# Reading a minibinder interface through its side chains

The starting design was a 63-residue, three-helix minibinder that sat against a mostly helical surface of its target, a helix-turn-helix DNA binding protein.

Target sequence: MTAPSYGLIEVGNAAARALRAEVVDFTVTDAVVARTLARMRYRSQVQGQSAVDAETAERRDPVTAMAVSAIDGDRYVKLRELVEELWPQIEDRAASDSYMSRDQLARMLTVAEVAEAWQVSEQVVRDLIASGELSATRIGRPWRITVTDAEAYIARNRSGGDVE

Starting binder: MIKLTKEIVADFIVEMNESDNIEENKELKKEAMDFIDKLLEEKGVKLESISIEEILNSWFKSQ

Structure prediction before any mutation:
């Protein structure tokens, strides 16, 4: 049994990009919903979650919950149909993105995602946030770390004082 | 422990849009900054007294 070469982050990003080309006046709300719908489909078809469990998991993110709650119902259905229609293109893009560069991961990361990327425990990441060494923002309950802030931490904590 | 600023919230909105279009991102950031100014004026509050969740919820409802 073989896992695909891409994950939730890549498939969500690929969906937002693919649907942007097909939807007039594509909004931030549309981007979040497109990402969510694609991630729900991935959870169901690749990770074996029920449709209800997949939706519940995605709605734990406050941003997702806000966007899905705000979007017009007809618009939601349209985006869902587009994700289904464009799924082969979305998967191809997600696989290509994952293969080409890991440095192009999502610009906003959770504690778990930073921990995985840095191969440290989530507690190490939380301790860095608590100490102020890693800049992060709370949206609802989860911390969000921008790629820029993670890179700044790495730059500050690379070897001692060579250039700077 | 980054202090919340209007620019930080606007940058977050731009990141959620997930576009590589530089001009689109520039315009969206200005739109988000203007939206935040208007929202603060309408509610009669300062940025430090409103949650980022309330700002984002208002943003999503305005679209």
């Amino acid at each position: 049994m073989t896992a695909p070469s891409y994950g939730l982050i890549e498939v969500g990003n690929a969906a937002a990009r693919a649907l942007r080309a097909e939807v007039v006046d594509f909004t931030v709300t549309d981007a979040v919903v497109a990402r969510t719908l694609a991630r729900m489909r991935y959870r169901s078809q690749v990770q074996g979650q029920s449709a209800v469990d997949a939706e519940t998991a995605e709605r734990r993110d406050p941003v997702t919950a806000m966007a899905v709650s705000a979007i017009d119902g007809d618009r939601y259905v349209k985006l869902r149909e587009l994700v289904e229609e464009l799924w082969p293109q979305i998967e191809d893009r997600a696989a290509s993105d994952s293969y080409m560069s890991r440095d192009q991961l999502a610009r906003m990361l959770t504690v778990a995602e930073v921990a995985e990327a840095w191969q440290v425990s989530e507690q190490v990441v939380r301790d860095l946030i608590a100490s102020g060494e890693l800049s992060a923002t709370r949206i609802g309950r989860p911390w969000r770390i921008t790629v820029t802030d993670a890179e700044a931490y790495i730059a500050r904590n690379r070897s001692g004082g060579d250039v700077e | 422990m980054i202090k919340l600023t209007k620019e930080i919230v606007a940058d977050f909105i731009v990141e959620m849009n997930e576009s590589d279009n530089i001009e689109e991102n520039k315009e969206l950031k200005k739109e988000a900054m203007d939206f935040i100014d208007k929202l603060l004026e309408e509610k009669g509050v300062k940025l430090e007294s409103i949650s980022i969740e309330e700002i984002l919820n208002s943003w999503f409802k305005s679209q």

All structures and binding outcomes here were predicted by computer, not measured.

The binder's F12, M16, L28 and W59 covered a hydrophobic patch around target V28 and V63. From helix 3, binder E53, L56 and N57 lay against target M66, while binder F60 nestled among target T29, V32, V63, M66 and A67. Polar contacts came from binder residues 16 to 20, which engaged target R17, R20 and R35, and from binder Q63, which hydrogen-bonded to target T29.

Each mutant was compared with the parent sequence, meaning the best design up to that point. Swap positions always refer to the binder.

## 1. Positions 24 and 56

Swapping E to K at position 24 and L to Y at position 56 was predicted to diminish binding sharply. Binder E24 had only grazed target R20, whereas L56 had rested on target M66. Tyrosine may have been too bulky there, but the mutant could not be placed reliably.

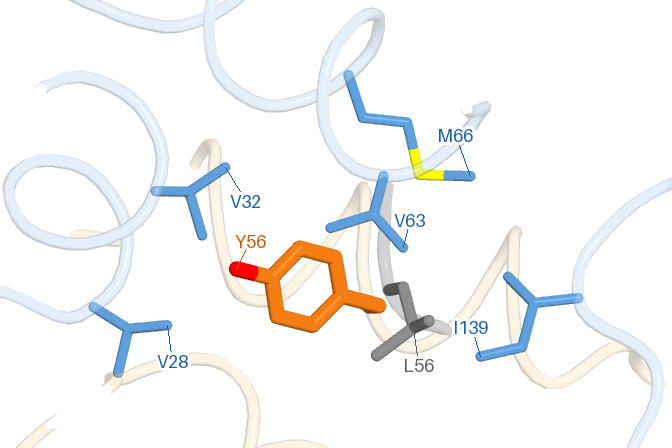
L to Y at position 56 overlaid on the parent's pose, with the old side chain gray, the new one orange and target residues, including V63 and M66, blue. Each close-up shows one of several predicted models, with close polar atoms joined by dashes; a bond that most other predictions lack is treated as absent in the text.

## 2. Positions 2 and 17

This mutant, I to Y at position 2 with N to W at position 17, was predicted to diminish binding. Binder I2 had been marginal, but N17 had touched target V28 and made a backbone hydrogen bond to target R20. No dependable pose emerged, so crowding by the large indole remained a guess.

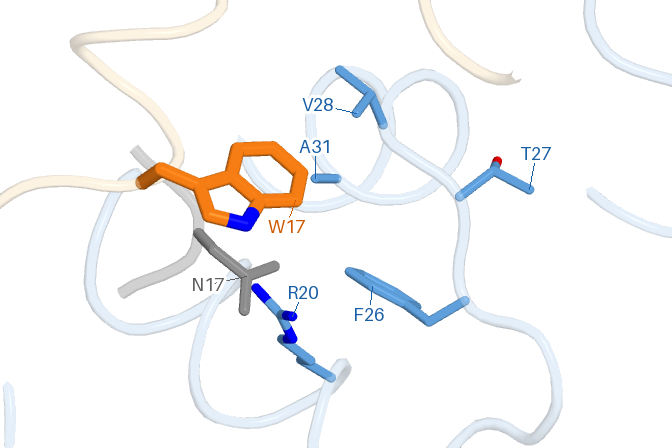
N to W at position 17, near target R20, T27 and V28.

## 3. Positions 15, 53 and 63

Together, E to L at position 15, E to L at position 53 and Q to E at position 63 were predicted to diminish binding greatly. Binder E15 had lacked a steady partner, E53 had met target M66, and Q63 had bonded to target T29. Glutamate lacks glutamine's side-chain hydrogen-bond donor, a possible cost that the uncertain pose could not confirm.

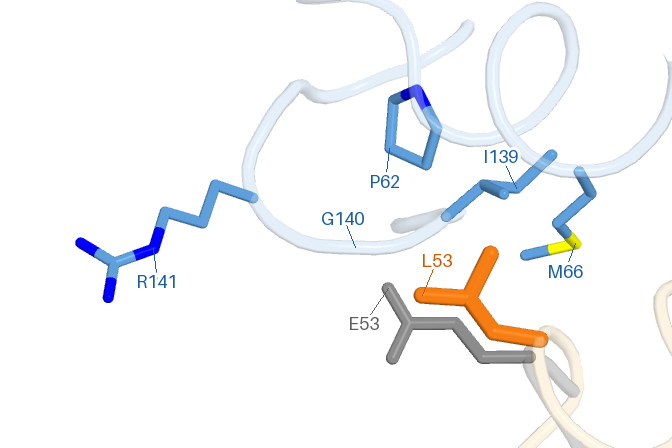
E to L at position 53 on the parent's pose, beside target P62 and M66.

## 4. Positions 18 and 57

Swapping E to M at position 18 and N to K at position 57 was predicted to boost binding. In the binder's loop, M18 kept the contact with target N13 and the backbone hydrogen bond to R20, and traded a salt bridge with R35 for packing against A16. Binder K57 only brushed target M66, and binder M16 lost its backbone bond to target R35. Added nonpolar contact may have outweighed these losses, though neither swap was tested alone. Both entered the parent sequence.

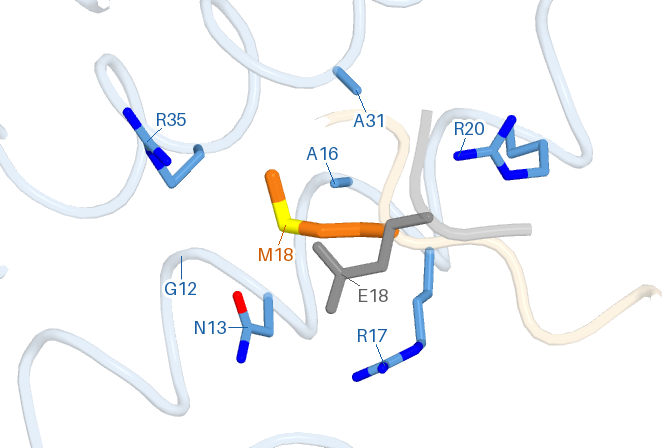
E to M at position 18, among target N13, A16, R20 and R35.

## 5. Positions 8, 18 and 60

The combination of I to N at position 8, M to Q at position 18 and F to V at position 60 was predicted to diminish binding severely. No trustworthy pose was found. Valine probably could not fill the space binder F60 had occupied, and glutamine put a polar group near target A16. Binder I8 had made no steady target contact, but might have supported the fold.

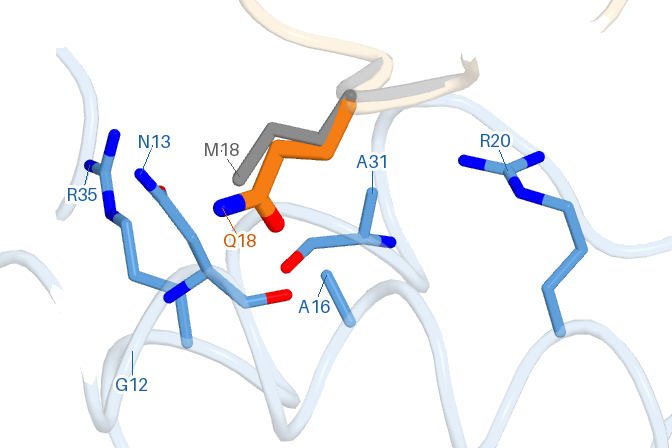
M to Q at position 18 on the parent's pose, near target N13 and A16.

## 6. Positions 16 and 17

Pairing M to L at position 16 with N to M at position 17 was predicted to diminish binding greatly. At the end of helix 1, binder M16 had covered target V28, V32 and V63, while N17 had linked target R20 and V28. Losing the small polar amide may have mattered, but the mutant's placement was unresolved.

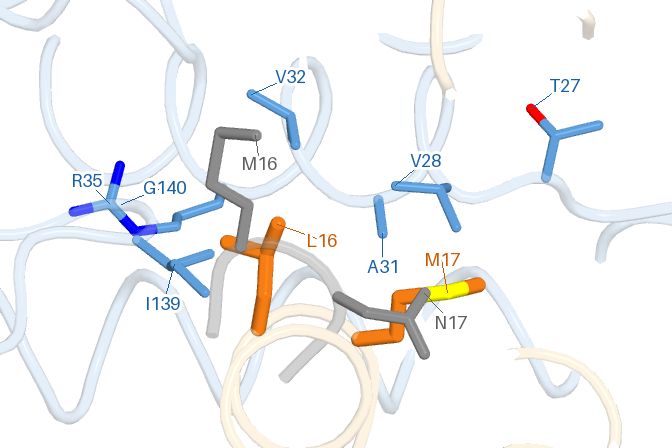
M to L at position 16 and N to M at position 17, near target V28, V32 and R35.

## 7. Positions 16 and 53

Pairing M to L at position 16 with E to Q at position 53 was predicted to boost binding. Binder L16 touched the same target valines and Q53 still met target M66, so the contacts did not explain the gain. Leucine's acceptability here cast suspicion on the position 17 swap in mutant 6. Both L16 and Q53 were carried forward.

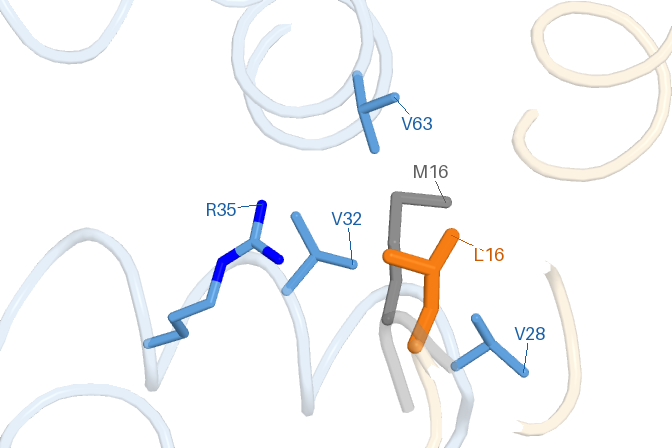
M to L at position 16, beside target V28, V32 and V63.

## 8. Positions 48 and 56

Changing E to K at position 48 and L to A at position 56 was predicted to diminish binding steeply. Binder E48 had occupied a loop without a lasting target contact. Alanine was probably too short to replace leucine against target M66, although no reliable pose was available to check.

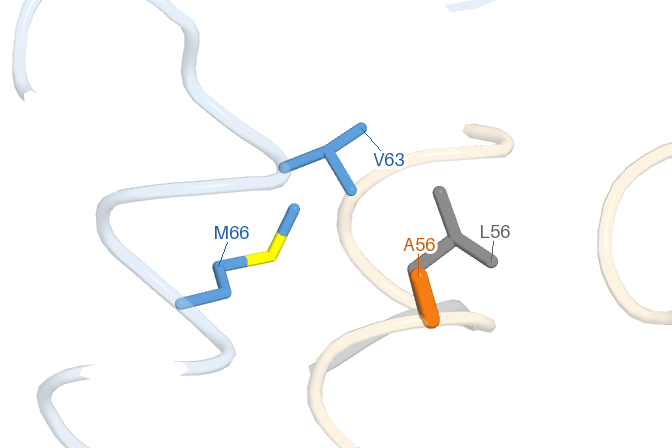
L to A at position 56 on the parent's pose, with target V63 and M66.

## 9. Positions 28 and 53

Here L to W at position 28 accompanied Q to L at position 53, and the pair was predicted to diminish binding strongly. Binder L28, in helix 2, had leaned on target V28, and binder Q53 on target M66. Tryptophan may have overfilled its space, but the complex was too uncertain to assign blame.

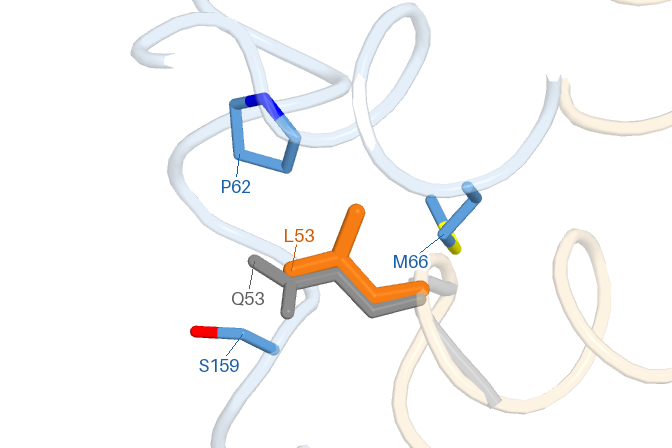
Q to L at position 53 on the parent's pose, near target P62 and M66.

## 10. Positions 17 and 60

Swapping N to L at position 17 and F to Q at position 60 was predicted to diminish binding drastically. The mutant had no convincing pose. Leucine could not reproduce asparagine's side-chain hydrogen bond to target R20, and glutamine offered an amide to a largely nonpolar pocket. Either mismatch could have been responsible.

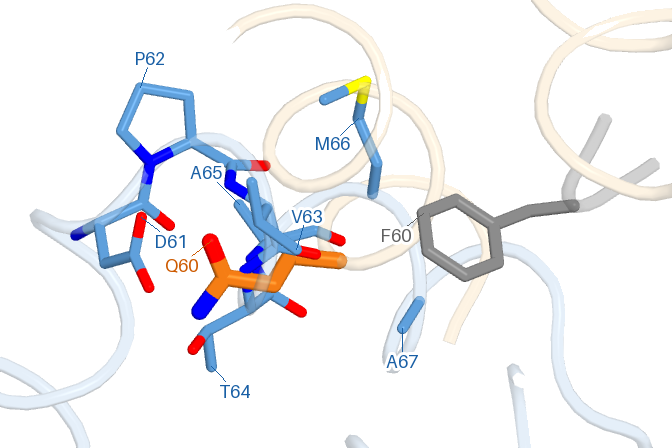
F to Q at position 60 on the parent's pose, near target V63, M66 and A67.

## 11. Positions 2, 19 and 26

Together, I to S at position 2, S to E at position 19 and K to E at position 26 were predicted to boost binding. Where binder S19 had skimmed target R20, E19 lay against it and formed a salt bridge. The pose shifted, bringing binder Q63 against target T27 and into a hydrogen bond with the backbone of target V28. Positions 2 and 26 had no steady contacts before or after, making charge pairing the likeliest, though unproven, explanation. All three swaps joined the parent sequence.

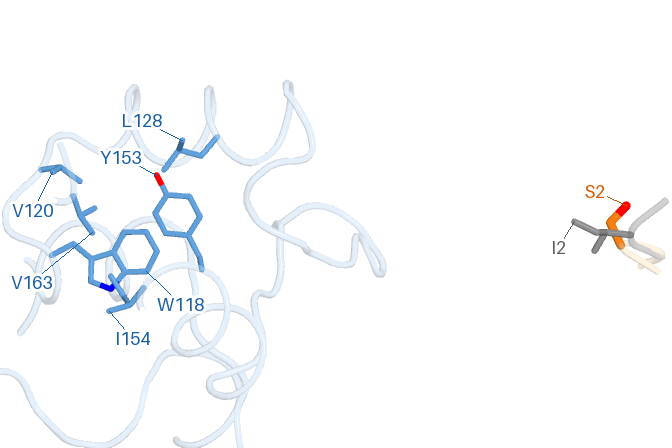
I to S at position 2, with target W118, V120 and Y153.

## 12. Positions 19 and 20

Introducing E to W at position 19 and D to Y at position 20 was predicted to diminish binding. In a different pose, binder W19 spread over target N13, A16, R17, A31 and R35, and binder Y20 met target A16, R20 and A31. Both also made hydrogen bonds, yet these gains apparently did not repay the lost salt bridges to target R20 and R17.

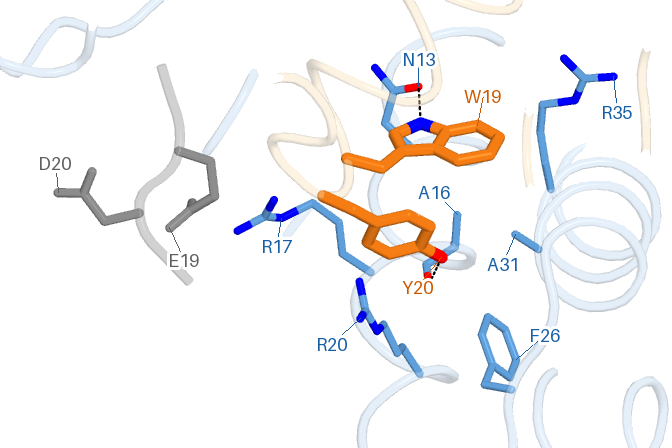
E to W at position 19 and D to Y at position 20 in the mutant's pose, near target A16, R17 and R20.

## 13. Positions 19, 60 and 63

This mutant combined E to I at position 19, F to M at position 60 and Q to I at position 63, and was predicted to diminish binding greatly. The binder sat differently: its I19 touched target A16 instead of R20, its M60 had no steady partner, and its I63 reached target I139. Removing a salt bridge, an aromatic ring and a polar end group together plausibly undid the earlier arrangement.

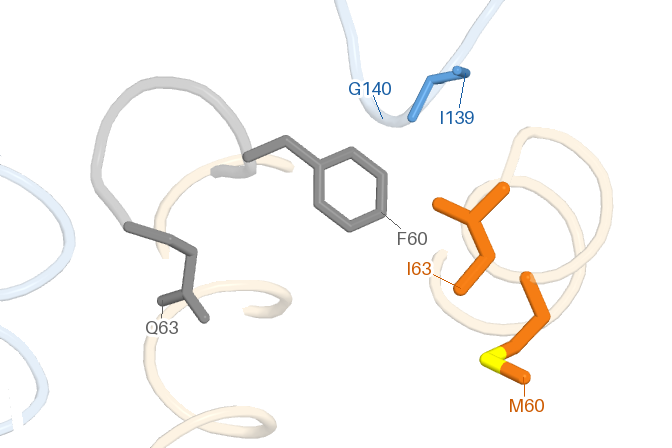
F to M at position 60 and Q to I at position 63 in the mutant's pose, with target I139 and G140.

## 14. Positions 16 and 53

Changing L to M at position 16 and Q to D at position 53 was predicted to diminish binding sharply. The pose shifted, but binder M16 retained the target valines, D53 pressed against target M66, and Q63 gained a bond to the backbone of target T29. These contacts offered no clear reason for the drop.

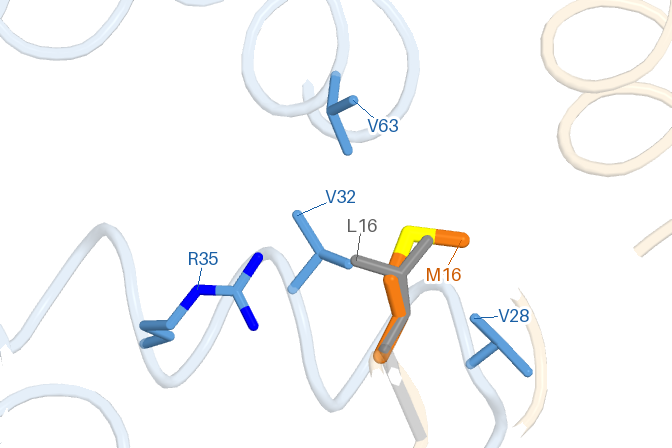
L to M at position 16 in the mutant's pose, beside target V28, V32 and V63.

## 15. Positions 56 and 60

Two helix 3 swaps, L to N at position 56 and F to Y at position 60, were predicted to diminish binding severely. Both added polarity where the binder had covered target M66 and its nonpolar neighbours. Burying unpaired polar groups is costly, which might explain why no credible pose appeared.

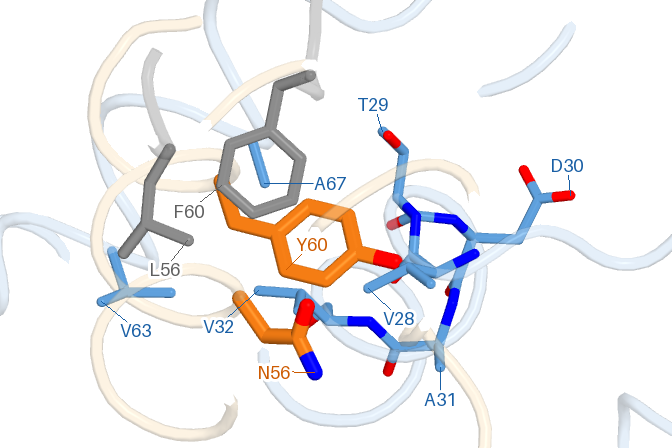
L to N at position 56 and F to Y at position 60 on the parent's pose, near target V32, V63 and A67.

## 16. Positions 20 and 60

Combining D to R at position 20 with F to Y at position 60 was predicted to diminish binding strongly. Arginine put a positive charge where aspartate had paired with target R17, and tyrosine added a hydroxyl to the ring near target V32 and A67. With the pose uncertain, repulsion and poor burial both remained possible.

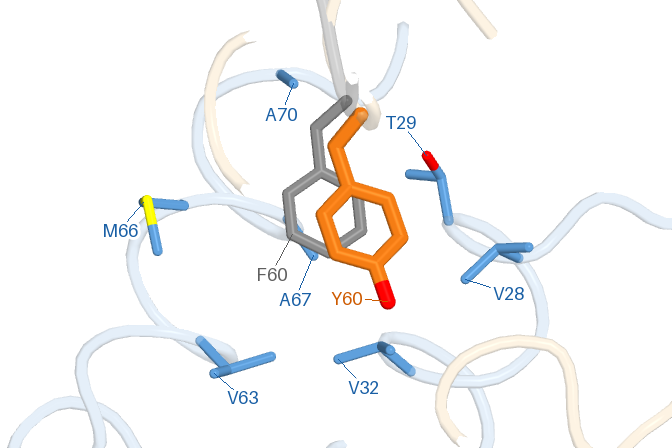
F to Y at position 60 on the parent's pose, among target V32, M66 and A67.

## 17. Positions 18, 19 and 60

Swapping M to D at position 18, E to T at position 19 and F to M at position 60 was predicted to diminish binding steeply. No placement was reliable. The loop swaps probably sacrificed packing on target N13, A16 and R17 and the salt bridge to R20, while flexible methionine may have substituted poorly for a flat ring.

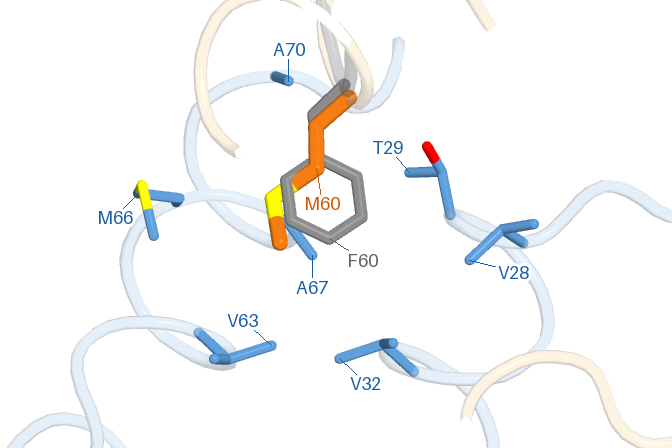
F to M at position 60 on the parent's pose, among target T29, V32 and V63.

## 18. Positions 16, 18 and 53

Three returns to starting residues, L to M at position 16, M to E at position 18 and Q to E at position 53, were predicted to diminish binding greatly. As the pose shifted, binder M16 gained a backbone bond to target R35 but left V63, and binder N17 lost a hydrogen bond to target R20. Binder E53 stayed at the fringe of target M66. A new salt bridge from binder E18 to target R17 apparently did not compensate.

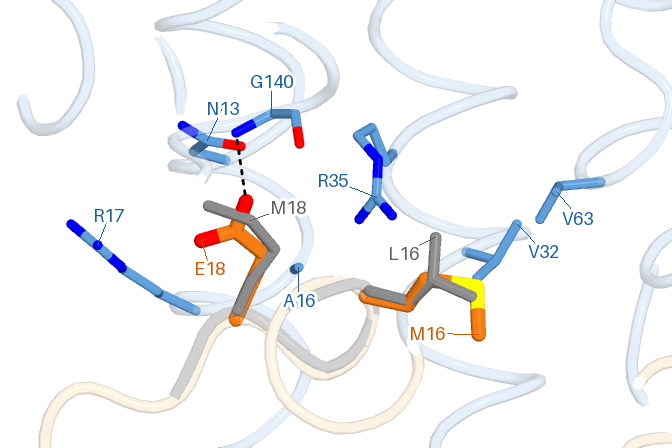
L to M at position 16 and M to E at position 18 in the mutant's pose, near target R17, R35 and V63.

## 19. Positions 17 and 56

Changing N to S at position 17 and L to M at position 56 was predicted to diminish binding sharply. In a shifted pose, binder S17 kept only the backbone bond to target R20, losing the other bond to R20 and all contact with V28. Binder M56 met target V63 instead of M66, and binder L16 slipped off target V28. Even conservative swaps seemed able to disturb this fit.

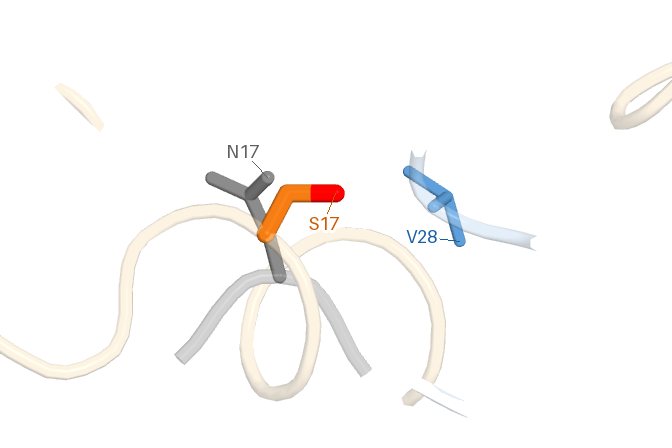
N to S at position 17 in the mutant's pose, with target V28.

## What the target wanted from a binder

The best design was mutant 11, which also carried the swaps of mutants 4 and 7. Together, these changes were predicted to boost binding greatly over the start, with a confidently modelled interface.

Final binder: MSKLTKEIVADFIVELNMEDNIEENEELKKEAMDFIDKLLEEKGVKLESISIQEILKSWFKSQ

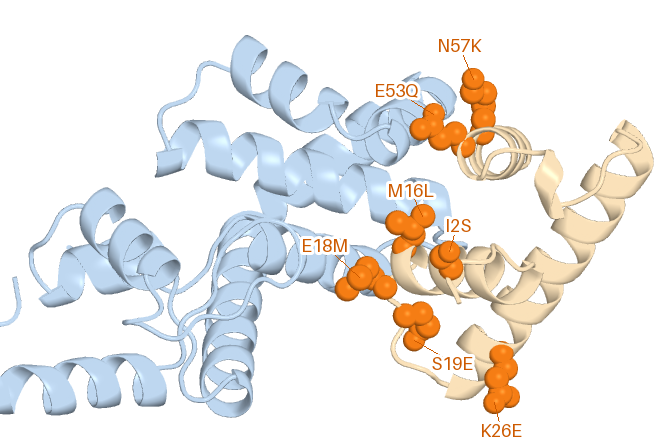
The final complex, with the target pale blue, the binder pale orange and side chains that differ from the start as orange spheres.

Because swaps always came in groups, preferences at single positions remained inferences. The predictions favored a closely fitted hydrophobic centre: phenylalanine at binder position 60 among target T29, V32, V63, M66 and A67, leucine at 56 against target M66, and leucines at 16 and 28 against target V28. Binder F12, I13 and W59 completed this surface but were never varied. Leucine at 16 was favored alongside neutral glutamine at 53, and methionine at 18 alongside lysine at 57.

Around that centre, the predictions favored asparagine at binder position 17 to bond with target R20 and the V28 backbone, methionine at 18 over target N13 and A16, and acidic residues at 19 and 20 to pair with target R20 and R17. Glutamine at 63 held the edge by target T27 to T29. They disfavored mutants that replaced binder F60, L56 or N17, put a bulky ring at 28, or gave up the loop's acidic side chains, even in exchange for broader contact.